# Design review: a minibinder against a Bacteroidales tetratricopeptide repeat protein

Target sequence, possibly a single domain of the protein: MEARYNNIRTLISEEKLEQAIKEIDEIIAQDANQDIAYYLKGNVFRKQQDWQNAINNYSLAIEINPSSPAKDARDMCIEILNFYNTDMYNH

Starting binder, 78 residues: SLEEIIEKLKELLREIKEEMISIMEEADKAFDNDEEGSREEARRLMKAWRELRKAFREVKREIREAEEEMRRREREAR

Predicted starting complex, target first:
Amino acid sequence: MEARYNNIRTLISEEKLEQAIKEIDEIIAQDANQDIAYYLKGNVFRKQQDWQNAINNYSLAIEINPSSPAKDARDMCIEILNFYNTDMYNH
Amino acid sequence: SLEEIIEKLKELLREIKEEMISIMEEADKAFDNDEEGSREEARRLMKAWRELRKAFREVKREIREAEEEMRRREREAR
């Protein structure tokens, strides 16, 4: 499992996001309680600047594992989304 | 003139926004690495981003106030 997650991290770093999502979704289909899978899916959506879907997946990772590294990344995405929705819109 | 001040403030606002976007992109790259040092760097970048957000809001308020003053002067000159 660790090697599989390392391969997904490599795909994300190489911007091969469609391949990464495919691998992540296969892991989730086999075991929906894998916090790292949701964290990595959040990373993919963050790279796509899909802030809401990034937040949703990071939240699932944190729900499964409160010590997940997703917390910092989710906080960033929330702040960015709020800035676009409030400060940039009302400028 | 008040009009020149408003235009300079709008230019400053654009510059702050561009820097905020640049910082967001750097923080995004730092989050690509799961190492604690990279997450610390991302948190540091977001701290700087928050300071710029404060400045952005302040400049927006100054622009709004200057535009209200300009409209007040136009009404009084009639």

The site on this tetratricopeptide repeat protein is mostly helical. Target residues M76, I80, F83, Y84 and M88 form a nonpolar strip, accompanied by basic R9, R46 and K47 and acidic D72, E79 and D87. The binder lays two helices on this surface. At the start, aspartates on helix 1 and the connecting loop meet the basic residues, while arginines on helix 2 meet the acidic ones.

All structures and binding effects here are computed, and only experiments could confirm them. Each mutant is built from and compared with the template, meaning the best design so far.

## A27I+M46F

A27I+M46F is predicted to boost binding. Binder I27 rests against target M76, which alanine only grazed, and binder F46 keeps the methionine's contact with M76 while also reaching target E79. Fuller coverage of this nonpolar patch is a plausible cause, though neither mutation is tested alone. This mutant becomes the template.

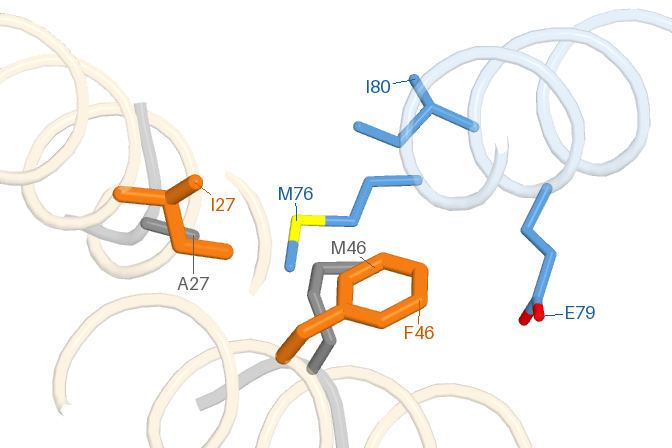
M46F and A27I beside target M76, E79 and I80, with old side chains in gray, new ones in orange and target residues in blue. Each close-up shows one of several predicted models, with close polar atoms joined by dashes; the description keeps to bonds found in a majority of the models.

## R43M+R50E

The model finds R43M+R50E less likely to bind. The two binder arginines form salt bridges with target D72 and E79, respectively. Methionine still touches D72 but cannot pair with its charge, and glutamate hardly meets E79, which it would tend to repel. The loss of complementary charge probably accounts for the result, and the template stays.

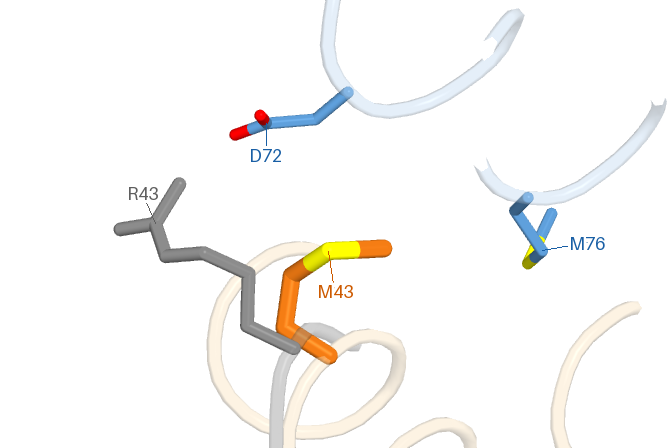
R43M on the binder, with target D72 and M76.

## R53N+F56N

R53N+F56N is predicted to be deleterious and is dropped. In the template, binder R53 pairs with target E79 and lies against F83, while binder F56 covers target F83 and D87. The short, polar asparagines give up most of this, and binder K17 and R57 lose contacts too. Target D87 gains a hydrogen bond from binder N56 and a salt bridge from K60, apparently too little to replace the packing around F83.

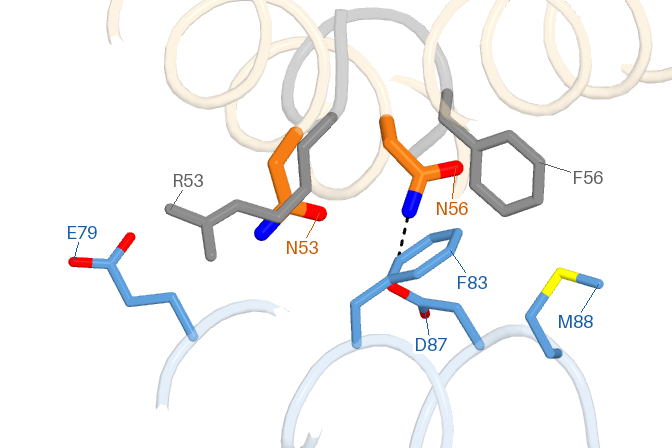
F56N and R53N near target E79, F83, D87 and M88.

## I21R+F31Q

I21R+F31Q is predicted to be beneficial, and both mutations enter the template. Binder position 21 has no lasting target contact before or after. At binder position 31, glutamine gives up the ring's packing against target A73 and M76 but stays on target R46 and adds a hydrogen bond to it. That polar partner may suit the arginine, although an indirect contribution from I21R cannot be excluded.

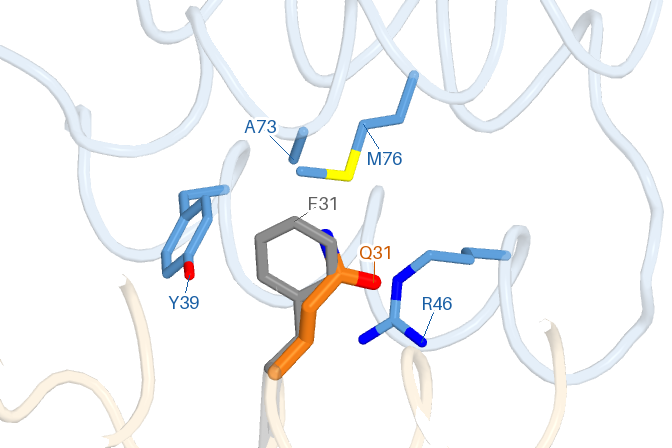
F31Q among target Y39, R46, A73 and M76.

## I27Q+D34N+R43L

Predicted binding diminishes with I27Q+D34N+R43L, so the template is kept. Replacing binder D34 removes a salt bridge to target R9 and a hydrogen bond to target Y39, while binder L43 reduces the salt bridge with target D72 to simple packing. Binder Q27 gains a hydrogen bond to target R46, and binder Q31 bonds to target N43 and Y58. These neutral interactions seem not to compensate for what is lost.

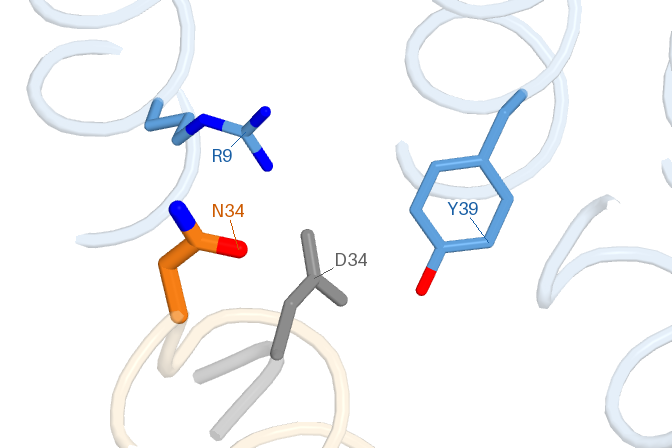
D34N in the binder loop, with target R9 and Y39.

## D34P+R39I+R50Y

By the model, D34P+R39I+R50Y is far less likely to bind. Proline loses the aspartate's hold on target R9 and Y39, isoleucine loses the arginine's contact with target P69, and tyrosine merely brushes target E79 where there was a salt bridge. Weakening three separate places at once may explain the size of the drop. None of the mutations is retained.

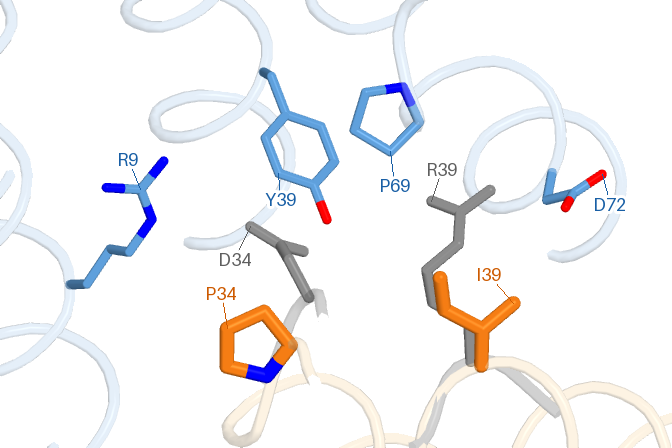
D34P and R39I alongside target R9, Y39, P69 and D72.

## D28G+D32L+D34R

D28G+D32L+D34R is predicted to boost binding and becomes the template. Binder D28 had salt bridges to target R46 and K47 but also sat near the like charge of target E15, and glycine removes both features. Binder L32 trades a salt bridge with K47 for packing against target I12 and N43. Binder R34 pairs with target E2 and lies along R9, formerly the aspartate's partner, despite their shared charge.

New backbone hydrogen bonds also join binder M24 to target R46 and binder Q31 to target Y39. One reading is that glycine lets helix 1 settle closer, and that this fit and the leucine's packing outweigh the lost salt bridges.

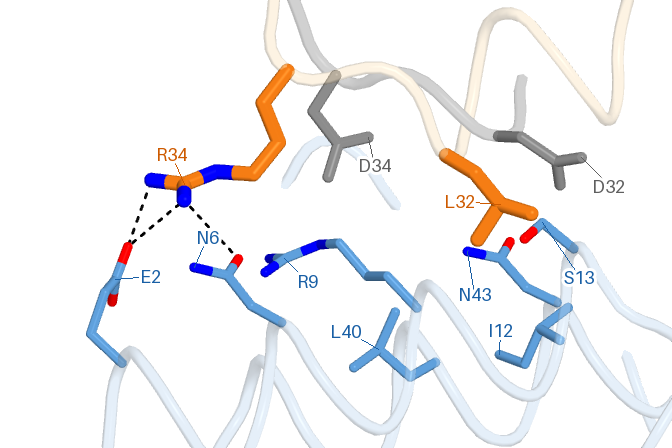
D32L and D34R with target residues including E2, R9, I12, S13 and N43.

## F46Y+R53K

F46Y+R53K is predicted to be strongly deleterious and is set aside. In the template, binder F46 sits against target M76, E79 and I80, and binder R53 engages target E79 and F83. The mutant cannot be placed reliably on the target, so there are no new contacts to interpret. A hydroxyl could be costly in that largely nonpolar patch, or lysine could lack arginine's reach, but both ideas are conjecture.

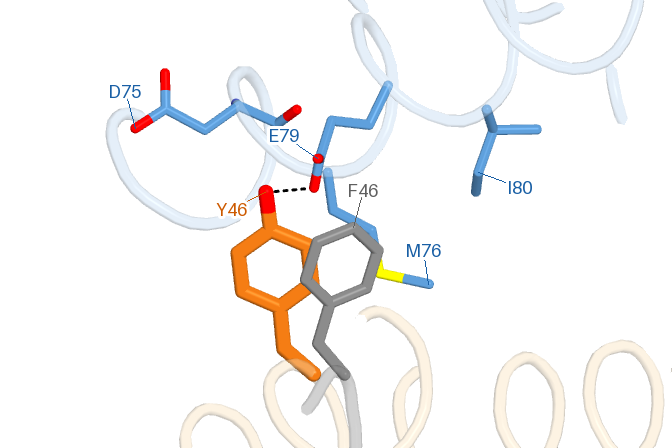
F46Y shown with target D75, M76, E79 and I80.

## I27Y+R43Y

A large fall in predicted binding follows I27Y+R43Y, leaving the template unchanged. Binder Y27 contacts target M76 where isoleucine met target R46, and binder Y43 loses the salt bridge to target D72 without finding another partner. The backbone hydrogen bonds involving binder M24 and Q31 also disappear, suggesting that the bulky rings disturb the seating of helix 1.

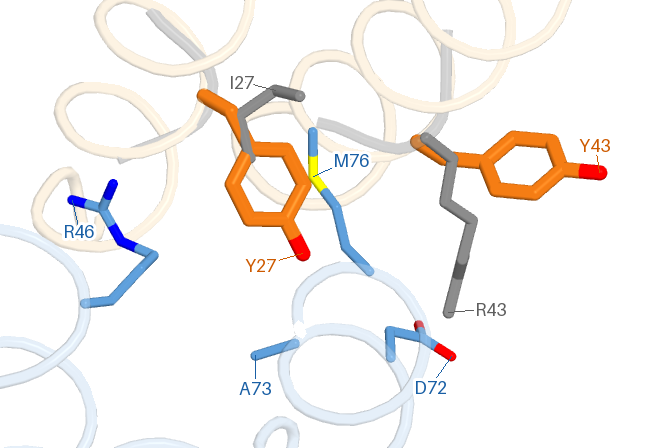
I27Y and R43Y near target R46, D72, A73 and M76.

## G28Y+F46W+R50E

G28Y+F46W+R50E is predicted to diminish binding sharply and is not carried forward. No trustworthy bound structure emerges, so only the old contacts offer clues. Tyrosine adds bulk where binder G28 skims target R46, tryptophan may overfill the patch at target M76 and I80, and glutamate replaces a salt bridge to target E79 with a like charge. Any of these could contribute.

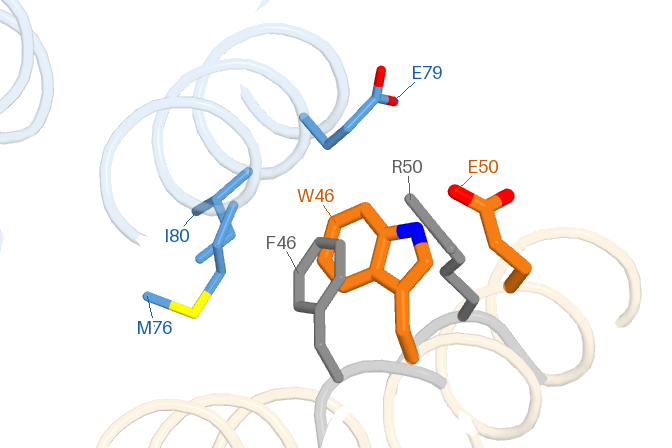
F46W and R50E shown with target M76, E79 and I80.

## G28W+F46M+R50H

The model rates G28W+F46M+R50H much less likely to bind, and the template stands. Binder W28 lies against target N43 and R46, but the backbone hydrogen bonds at binder positions 24 and 31 are lost, as though the ring props the helix away. Binder M46 keeps only target M76 of the phenylalanine's partners, and binder H50 touches target E79 without a salt bridge. Added contact from a large side chain can come at its neighbours' expense.

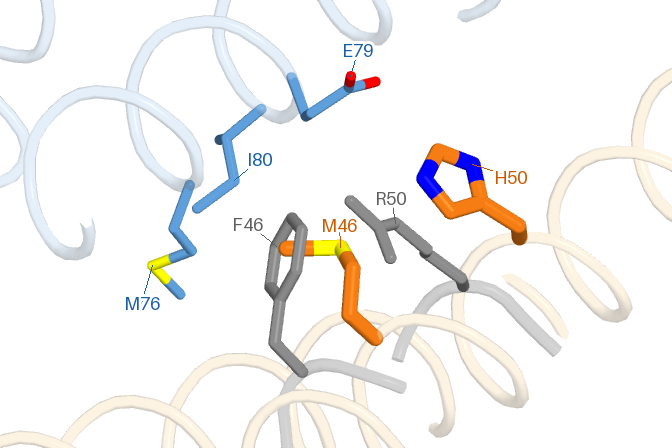
F46M and R50H beside target M76, E79 and I80.

## M24E+Q31L+R39M

M24E+Q31L+R39M is predicted to be beneficial and becomes the template. Binder E24 preserves the methionine's packing against target W51 and I80 and its backbone bond to target R46, adding packing and a hydrogen bond with target Y84. Binder L31 keeps the backbone bond to target Y39 and gains packing against R46 and A73. Binder M39 stays on target P69 and D72, though the salt bridge to D72 goes. The gain may come from adding close contacts while leaving the backbone bonds intact.

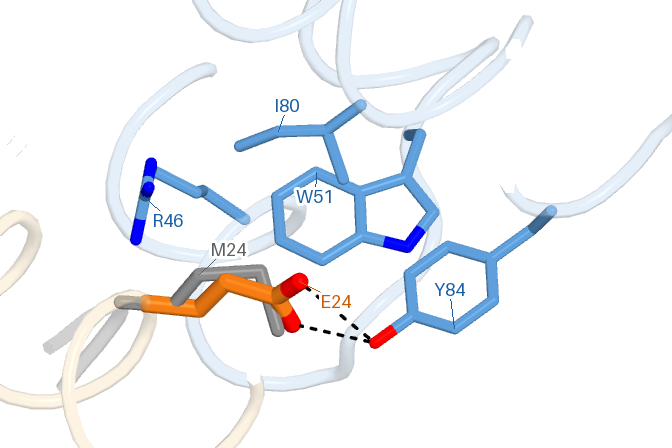
M24E among target R46, W51, I80 and Y84.

## K17V+R34P+E68R

K17V+R34P+E68R is predicted to be neutral, so it is not adopted. Binder V17 meets target M88 as lysine did, and binder position 68 has no stable target contact either way. Binder P34 leaves target R9 for Y39 and P69, which may be a roughly even exchange.

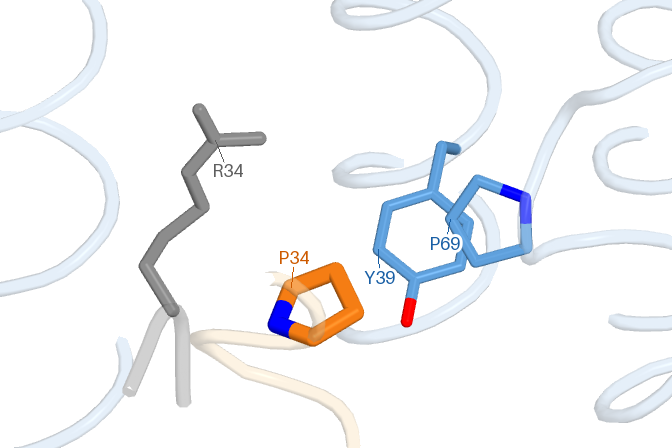
R34P with target Y39 and P69, the old binder overlaid on the new pose.

## R34P+E58A

Predicted binding is about the same with R34P+E58A, and the template remains. Here binder P34 finds no consistent partner, shedding both the arginine's packing and its repulsion at target R9. Binder position 58 stays out of contact. The arginine at binder position 34 therefore appears dispensable in this template.

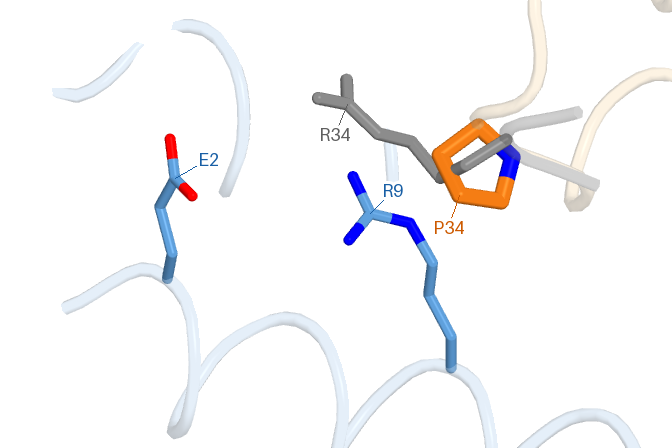
R34P near target E2 and R9.

## K17V+R50Q+E67R

By the model, K17V+R50Q+E67R is about as likely to bind as the template, which is kept. Binder V17 again touches target M88, and position 67 makes no lasting contact. Binder Q50 turns the salt bridge with target E79 into a hydrogen bond, suggesting that a neutral donor can serve here, perhaps because binder R53 also pairs with E79.

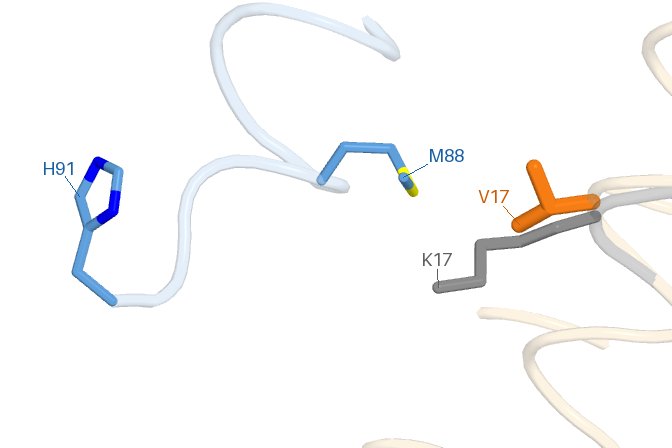
K17V beside target M88 and H91.

## G28Q+F46L+F56H

G28Q+F46L+F56H is predicted to diminish binding greatly and is discarded. Binder Q28 reaches target K47 and the backbone of target N43, but binder E24 loses target W51. Binder L46 retains target M76 while losing E79 and I80, and binder H56 keeps target F83 and M88 but loses D87. Crowding at position 28 and thinner packing along helix 2 are plausible causes that this mutant cannot separate.

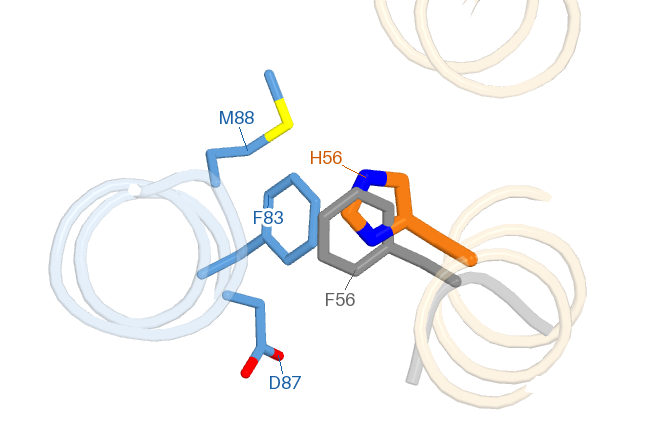
F56H with target F83, D87 and M88.

## I21R+M24E+A27I+D28G+F31L+D32L+D34R+R39M+M46F

The best design overall is the template established by M24E+Q31L+R39M. It is predicted to bind far better than the starting binder, and its interface is modelled with confidence.

Final binder sequence: SLEEIIEKLKELLREIKEEMRSIEEEIGKALLNREEGSMEEARRLFKAWRELRKAFREVKREIREAEEEMRRREREAR

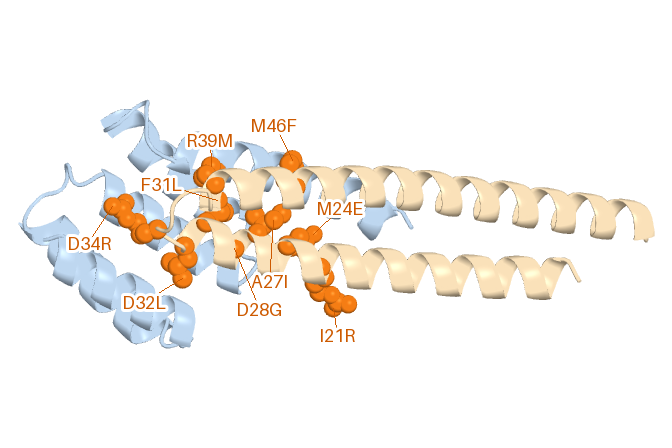
The whole final complex, with the target in pale blue, the binder in pale orange and side chains that differ from the start as orange spheres.

## What this target wants from a binder

On binder helix 2, the predictions favor aromatic side chains over the nonpolar strip: F46 on target M76 and I80, W49 on I80 and F83, and F56 on F83 and M88. Every mutant replacing F46 is predicted to bind far worse, although each carries other mutations, and W49 is never varied. Binder R43, R50, R53 and R57 complement target D72, E79 and D87, with glutamine apparently acceptable at position 50.

On binder helix 1, the favored combination is glutamate at 24 to reach target Y84, glycine at 28, and aliphatic side chains at 27, 31 and 32, with backbone hydrogen bonds to target R46 and Y39. Close fit seems to matter more here than matching the target's positive charges. In this setting, binder position 17 tolerates valine and position 34 tolerates proline.

The predictions disfavor combinations that put bulky residues in place of binder G28, replace F46 or F56, remove the charge at 43 or place glutamate at 50 opposite target E79. Because the mutations always come in groups, each of these preferences remains an inference.